Shaping a nanobody loop against the toxin HigB

The target is a HigB family toxin from Pseudomonadota, the toxic member of a bacterial type II toxin-antitoxin pair. The site considered here spans several strands and the helices beside them, and it mixes hydrophobic side chains with charged ones.

The target sequence is: MRIISKTALVQFWTAHPQAESRLQAWYAALSKCQASDFNELKQTFSTADYVPKKYTVFDVGGNAYRVIAVIHYNTQMAYIRAVLTHAEYDKWTKDNRGK

The binder is a nanobody with this starting sequence: QLQLVESGGGLVQAGGSLRLSCTASGFTYNMGWFRQGPGKEREFVASISRMGGSTNYADSVKGRFTISRDNAKNTLYLQMNSLKSEDTAVYYCAATRFVVVDLEADPDFADYWGKGTRVTVSS

Computed backbone of the complex, before any changes:
């Protein structure tokens, strides 16, 4: 898929240098992925989660990090919306559960 | 706990200008301004990335408002020019402690909010 954009990953790993290699590996894997729907996506990203109506959430670095994206399977486009630690994701889901 | 404190609100005549400030007590990635007019839902005004290179504006304020930040002072600014009566609102500073690409598209990612500063535009 085409990923828009790597800038969000660079901003995150500038403050979290230990995340860079894992996020680059994730970026490379998603770039090569040609999944036509979420079920096919999970063949490559088995821990990926779908948040109804919008988001696909990727686990990166053995549950250390999350990437939140919107994926348009028809156009093979992935739009990064947020990059965060596991702890930041847990806080966000508590605040926005069911929204 | 990150704290955000807005200032610079007040009464101004239509066509006038105001500059809002928001001081953060610590590190932030994205920052933005939202506003809530009388009897209305809170709405997005503007956002800025940590590095300042990515800004976004609501259509209703484009060309009139300018968002900026000074990371050395942990301060966000909103320069408001050519003010209209429909700009009357409480203006809220918002911030994230993680990377968010677009606060307009995903306002629920703003996890820290100020108490607001009131702007009244008289005609």
């Amino acid at each position: 898929m085409r990923i828009i954009s790597k800038t969000a990953l660079v901003q995150f790993w500038t403050a979290h240098p230990q995340a860079e290699s894992r996020l680059q590996a994730w970026y490379a894997a998603l770039s090569k992925c040609q999944a036509s729907d979420f079920n096919e996506l999970k063949q490559t990203f088995s821990t990926a989660d779908y948040v109804p109506k919008k988001y696909t959430v990727f686990d990166v670095g053995g549950n250390a990090y999350r990437v939140i994206a919107v994926i348009h399977y028809n156009t093979q486009m992935a739009y990064i919306r947020a990059v965060l630690t596991h702890a930041e994701y847990d806080k966000w889901t508590k605040d926005n559960r069911g929204k | 706990q990150l704290q955000l404190v807005e200032s610079g609100g007040g009464l101004v005549q239509a066509g006038g200008s105001l500059r809002l400030s928001c001081t953060a007590s610590g590190f932030t990635y994205n920052m933005g301004w939202f506003r809530q007019g009388p009897g209305k839902e809170r709405e997005f005004v503007a956002s800025i990335s940590r590095m300042g290179g990515s800004t976004n504006y609501a259509d209703s304020v484009k060309g009139r408002f300018t968002i900026s930040r000074d990371n050395a002072k942990n301060t966000l600014y909103l320069q408001m020019n050519s003010l209209k009566s429909e700009d009357t609102a409480v203006y809220y500073c918002a911030a994230t402690r993680f990377v968010v690409v677009d606060l307009e598209a995903d306002p629920d990612f703003a996890d820290y909010w100020g108490k607001g500063t009131r702007v009244t535009v008289s005609s």

All structures and binding effects described here are computed predictions, not experimental measurements. Residues are numbered sequentially along each chain, without an antibody numbering scheme. Every swap falls in the nanobody's third complementarity-determining region (CDR3). Each candidate is made from the best design so far and compared with it, and a swap is carried forward only if the prediction improves.

The first candidate carries A105G. Binder Ala105 only grazes Lys54 and Arg81 of the target. The modelled interface deteriorates sharply, and the nanobody can no longer be placed on the target with confidence. So little direct contact is at stake that the cause probably lies within the loop: glycine allows many more backbone conformations than alanine, which may make the bound shape harder to hold.

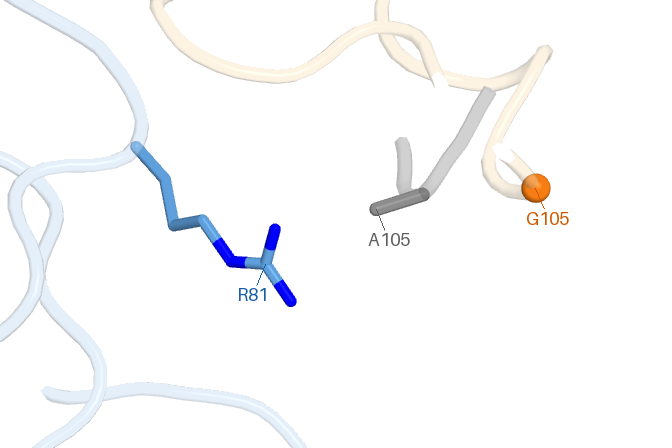
The A105G swap beside target Arg81, with the old side chain in gray, the new residue in orange and the target in blue. Throughout, dashed lines are the polar contacts of just the one model drawn; only those that persist from model to model count as bonds in the text.

The swap F98W enlarges an aromatic side chain, binder Phe98, that rests against target Ala82, Leu84 and Glu88. This candidate comes out far behind in the prediction, with no reliable binding geometry. The phenyl ring sits where a target strand meets a helix, and that space may be too narrow for the fused rings of tryptophan.

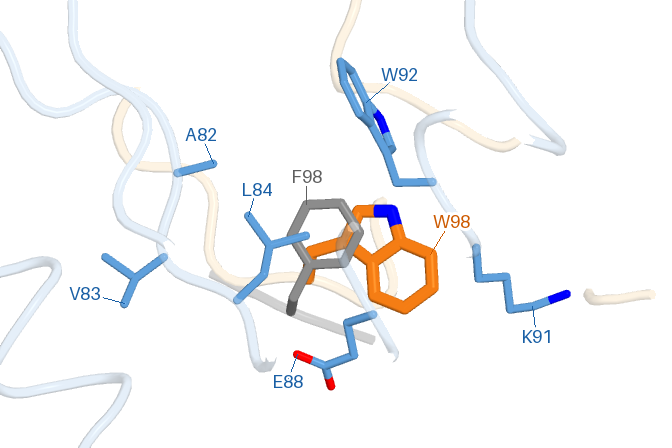
F98W among target Ala82, Val83, Leu84, Glu88, Lys91 and Trp92.

With A105L, the alanine that brushes target Lys54 and Arg81 becomes a larger hydrophobic residue. Computed binding goes down. Leu105 makes only glancing contact with Arg81, so it brings nonpolar bulk to a charged surface and gains no real packing. Together with the glycine result, this suggests that alanine suits the position by being small without being too flexible.

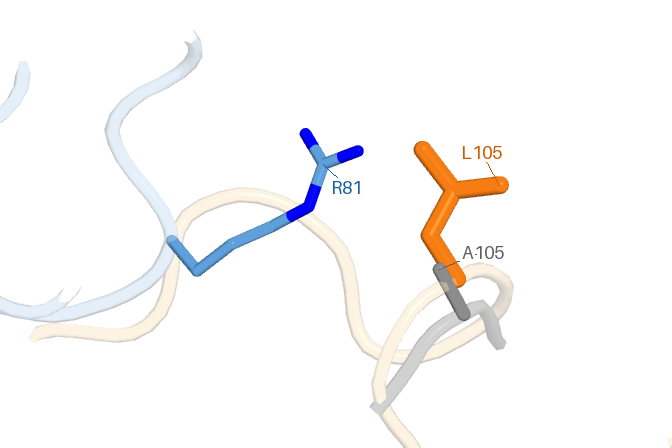
A105L next to target Arg81.

The next candidate carries R97H, at a binder arginine that has only marginal contact with target Glu88. The modelled interface improves, and this becomes the best design so far. His97 lies against target Glu88 and Lys91 and forms a hydrogen bond to the Glu88 backbone. A compact, mostly neutral ring probably fits this helix better than a long positive side chain does near Lys91. Other contacts shift as well. Binder Asp111 gains a salt bridge to target Lys91 while coming close to the like charge of target Asp95, and binder Asp108 loses a backbone hydrogen bond to target Trp92.

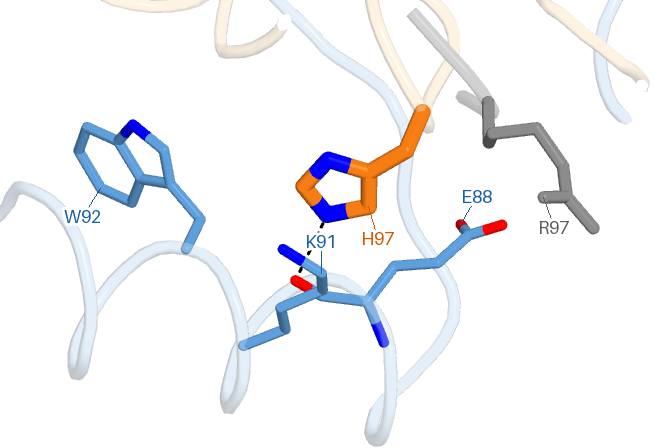
R97H with target Glu88, Lys91 and Trp92.

On the design that now contains His97, F109L replaces a ring that is nestled among target Tyr55, Ile68, Arg81, Ala82 and Trp92. The candidate is predicted to bind far more weakly. Of those partners, Leu109 keeps only Trp92, and the salt bridge between binder Asp111 and target Lys91 also disappears. Leucine is hydrophobic too, but it apparently lacks the reach and the flat face needed to fill this pocket.

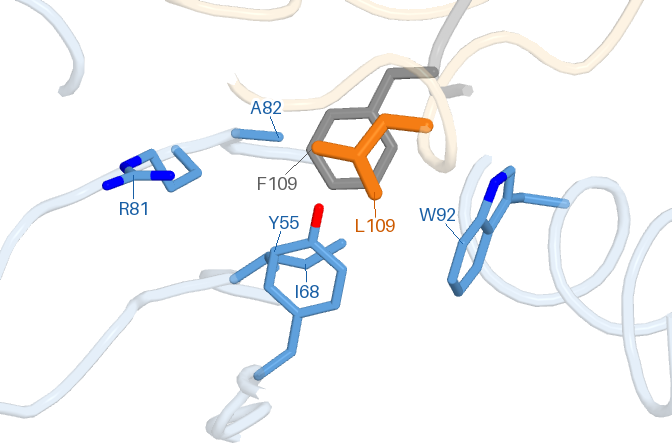
F109L amid target Tyr55, Ile68, Arg81, Ala82 and Trp92.

In the best design so far, binder Phe98 touches target Trp92 as well as Ala82, Leu84 and Glu88. The swap F98I gives it a branched aliphatic side chain. The result is far inferior by the score, and no dependable arrangement of the complex emerges. Isoleucine is shorter and branches close to the backbone, so it probably cannot span the strand and helix as the ring does.

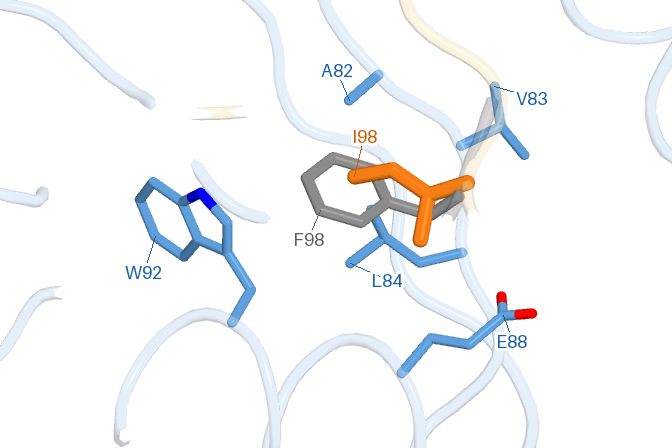
F98I with target Ala82, Val83, Leu84, Glu88 and Trp92.

The swap D106Y puts an aromatic residue in place of an acidic one. Binder Asp106 forms a salt bridge with target Arg81 and a hydrogen bond with target Tyr55, and it lies closely against both. Computed binding drops steeply, leaving the nanobody's position uncertain. A likely reason is that tyrosine removes the charge that pairs with Arg81 while forcing a large ring into a small polar site.

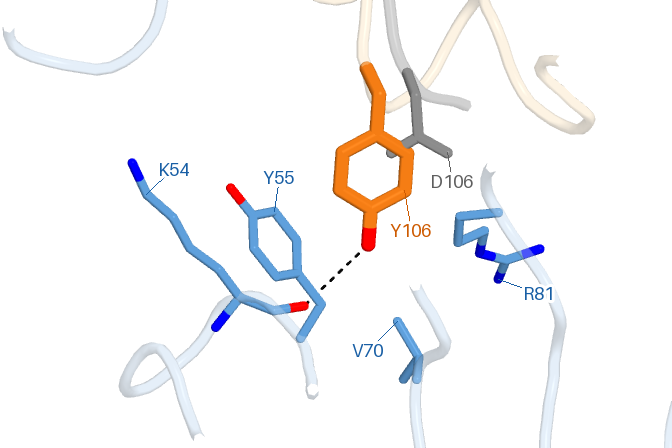
D106Y near target Lys54, Tyr55, Val70 and Arg81.

Another candidate, F109Y, adds a hydroxyl group to the binder ring surrounded by target Tyr55, Ile68, Arg81, Ala82 and Trp92. It falls far behind in the prediction and yields no trustworthy model of the complex. The hydroxyl may find neither room nor a hydrogen-bonding partner, and burying an unpaired polar group is costly. Since leucine also fares badly, the pocket seems to select for both shape and a nonpolar ring tip.

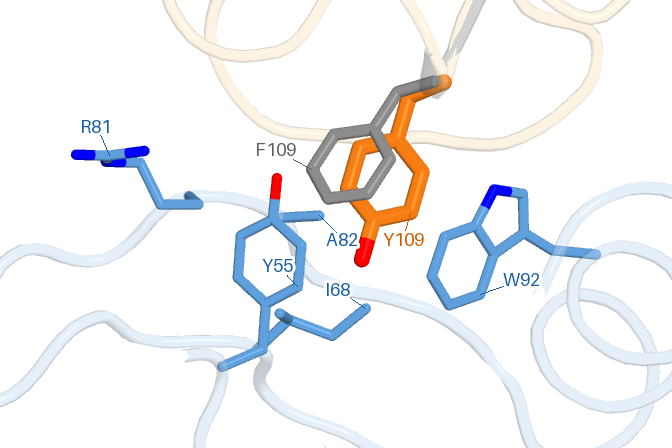
F109Y, laid onto the earlier design's pose, with target Tyr55, Ile68, Arg81, Ala82 and Trp92.

The swap F98W now appears in the presence of His97, where the original phenylalanine contacts target Ala82, Leu84, Glu88 and Trp92. Once again the modelled interface deteriorates severely, and no binding mode is well supported. Changing the neighboring residue evidently does not make tryptophan acceptable. With both a larger ring and a smaller aliphatic group disfavored, a close shape match to phenylalanine is the simplest interpretation.

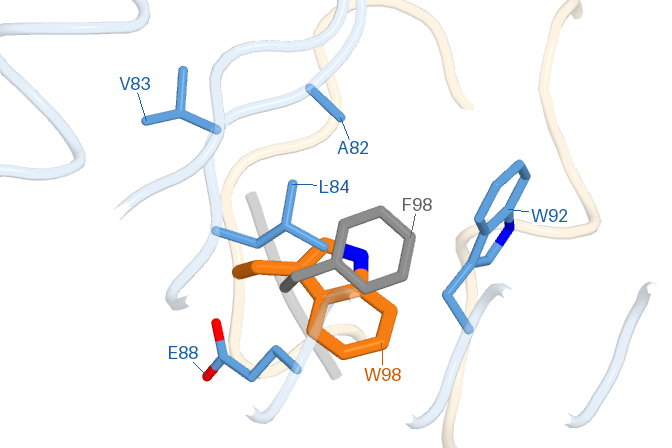
F98W in the His97 design, with target Ala82, Val83, Leu84, Glu88 and Trp92.

In D106E, the binder aspartate that pairs with target Arg81 and hydrogen-bonds to target Tyr55 keeps its charge and grows by one methylene group. This candidate is predicted to bind much more weakly, and its placement on the target is unresolved. Charge alone is therefore not enough in the model. Hydrogen bonds depend on distance and angle, and the longer side chain probably carries the carboxylate past the point where it can meet both partners.

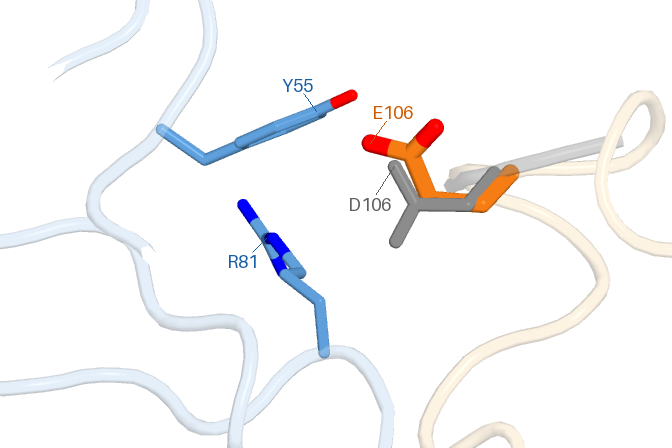
D106E beside target Tyr55 and Arg81.

At the end of CDR3, Y112E introduces an acid where binder Tyr112 lightly touches target Lys91. Computed binding goes down. Glu112 does form a salt bridge with Lys91, and binder Asp108 regains its backbone hydrogen bond to target Trp92. However, binder His97 loses its hydrogen bond to target Glu88 and its packing against Glu88 and Lys91. The new ion pair appears to be worth less than the histidine contacts that vanish, which shows why a swap must be judged together with its neighbors.

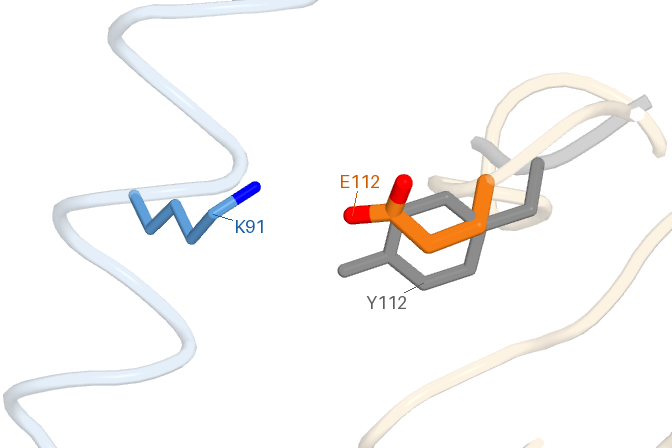
Y112E with target Lys91.

Binder Val101 lies along a target strand, touching Ile80 and Arg81 and forming a main-chain hydrogen bond with Arg81. The swap V101F makes its side chain larger and aromatic. The candidate is inferior by the score. Phe101 retains all those interactions and also reaches target Ser5 and Ala8, so the contacts do not explain the result. One possibility is that valine, with its preference for an extended backbone, better supports the pairing with the strand.

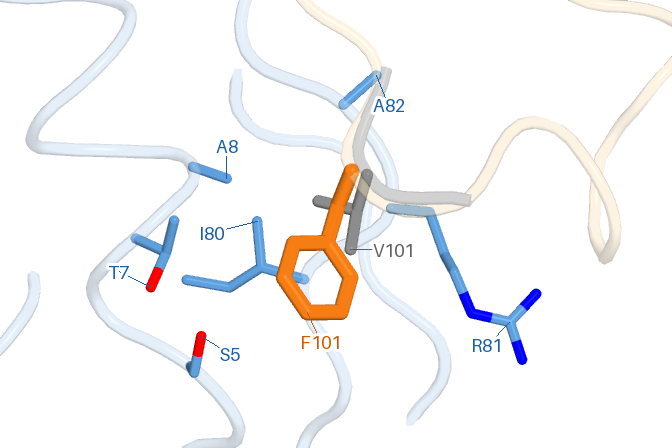
V101F among target Ser5, Thr7, Ala8, Ile80, Arg81 and Ala82.

Nearby, V99I adds one carbon to a binder valine that leans on target Gln11 and Phe12 while its backbone hydrogen-bonds to that of target Val83. This candidate comes out ahead in the prediction, and Ile99 is carried forward with His97. The isoleucine keeps the backbone bond and the contact with Phe12, although packing against Gln11 is not seen in this model. No new partner accounts for the gain. Isoleucine may simply fill the space beside Phe12 more fully while keeping the beta branching that favors an extended chain.

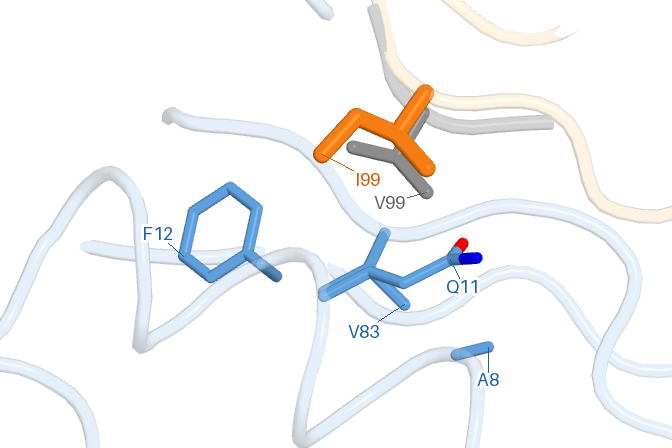
V99I with target Ala8, Gln11, Phe12 and Val83.

The swap A110P alters a binder alanine that has no consistent contact with the target. Computed binding falls a long way, and the prediction does not settle on a bound structure. Proline restricts the backbone and removes an amide hydrogen, and here it directly follows binder Phe109. It may therefore distort the stretch of loop that presents that ring to its pocket.

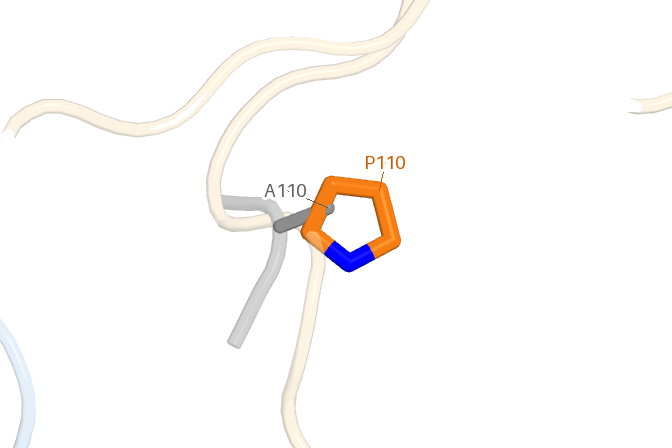
A110P, laid onto the earlier design's pose, with no target residue near enough to be drawn.

Next, D111T places a small neutral residue at binder Asp111, which sits near target Asp95 and has, in an earlier model, also paired with target Lys91. The candidate is predicted to bind more tightly, so Thr111 joins His97 and Ile99 in the best design so far. The threonine only skims target Trp92 and Asn96, while binder Tyr112 now settles against Lys91. The gain probably comes from relieving repulsion between the two aspartates, perhaps helped by the closer fit of the tyrosine.

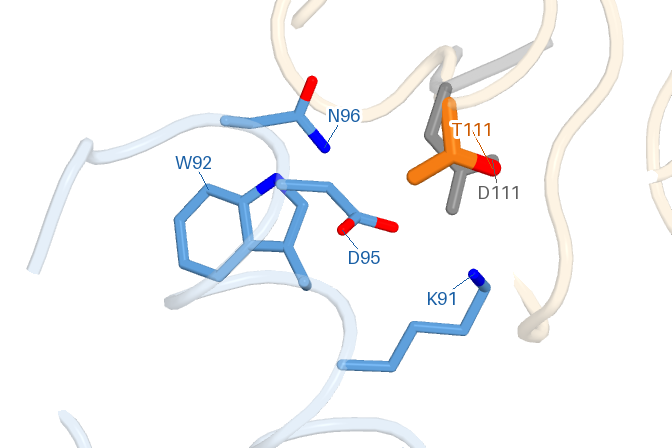
D111T near target Lys91, Trp92, Asp95 and Asn96.

With T111F, that threonine and its faint contacts with target Trp92 and Asn96 give way to a large ring. The modelled interface deteriorates. Phe111 lies against target Lys91 and Asp95, and binder Tyr112 trades its packing on Lys91 for a hydrogen bond. Phenylalanine avoids the charge repulsion just as threonine does, but a bulky nonpolar group is probably a poorer match for this charged helix surface.

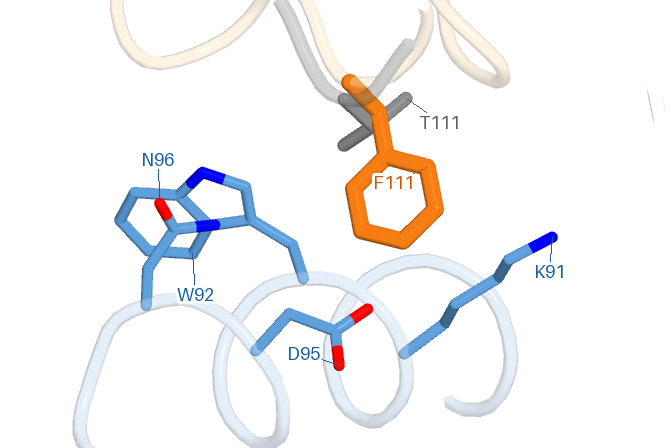
T111F with target Lys91, Trp92, Asp95 and Asn96.

The swap Y112G removes the binder side chain that rests on target Lys91 in the Thr111 design. This candidate comes out behind in the prediction. Gly112 makes no lasting contact, and binder His97 loses both its hydrogen bond to the target Glu88 backbone and its packing against target Trp92. Both replacements of Tyr112 thus disturb His97, which suggests that the tyrosine helps hold the histidine in place.

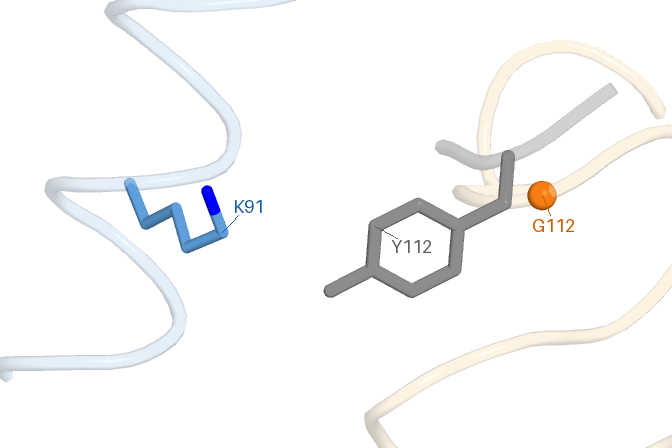
Y112G beside target Lys91.

In D106Q, a neutral amide replaces the binder carboxylate, which at this stage forms salt bridges with target Lys54 and Arg81, hydrogen-bonds to target Tyr55, and packs against Tyr55 and Arg81. The candidate is predicted to bind more weakly. Gln106 keeps only the packing against Arg81, and binder Tyr112 no longer rests on target Lys91. The lost polar interactions are the likely cause. The penalty is smaller than that seen for glutamate or tyrosine, though those swaps were made in an earlier design.

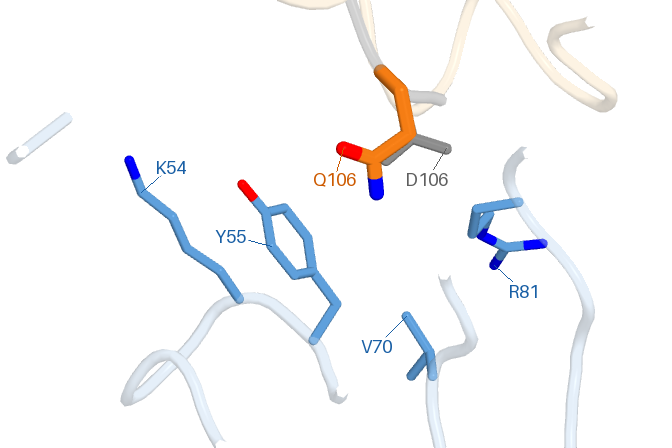
D106Q with target Lys54, Tyr55, Val70 and Arg81.

The best design overall combines R97H, V99I and D111T. It is far superior to the starting design by the score, and its interface is predicted with confidence.

Its sequence is: QLQLVESGGGLVQAGGSLRLSCTASGFTYNMGWFRQGPGKEREFVASISRMGGSTNYADSVKGRFTISRDNAKNTLYLQMNSLKSEDTAVYYCAATHFIVVDLEADPDFATYWGKGTRVTVSS

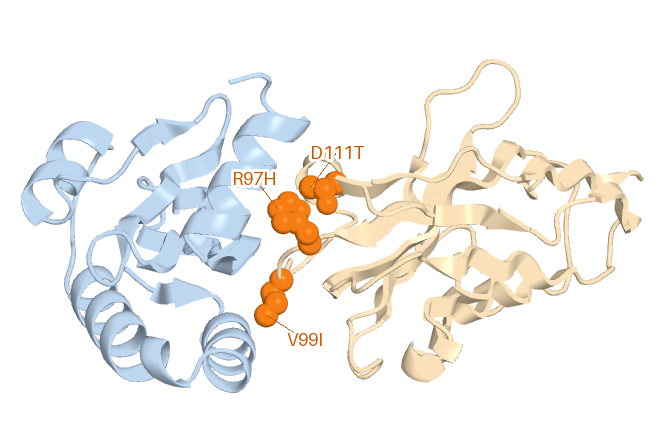
The whole final complex, with the target in pale blue, the binder in pale orange and the side chains changed by R97H, V99I and D111T as orange spheres.

Against this target, the predictions favor a CDR3 anchored by three closely fitted side chains. Binder Phe98 bridges target Ala82 and Leu84 and the helix bearing Glu88 and Trp92. Binder Phe109 fills the pocket formed by target Tyr55, Ile68, Arg81, Ala82 and Trp92, and binder Asp106 offers a short acidic group to target Lys54, Tyr55 and Arg81. Even conservative swaps at these positions carry large predicted penalties. Between them, the beta-branched binder residues Ile99 and Val101 are favored where the loop pairs its backbone with target Val83 and Arg81.

Along the target helix, the predictions prefer histidine at binder position 97, a small neutral polar residue such as threonine at 111, and tyrosine at 112. They disfavor a negative charge near target Asp95, extra bulk at binder positions 101, 105 and 111, and swaps likely to change the loop's backbone behavior, such as glycine at 105 or proline at 110. An added contact or salt bridge is not enough in itself: the favored side chains match the local size and polarity of the target and leave their neighbors' key interactions in place.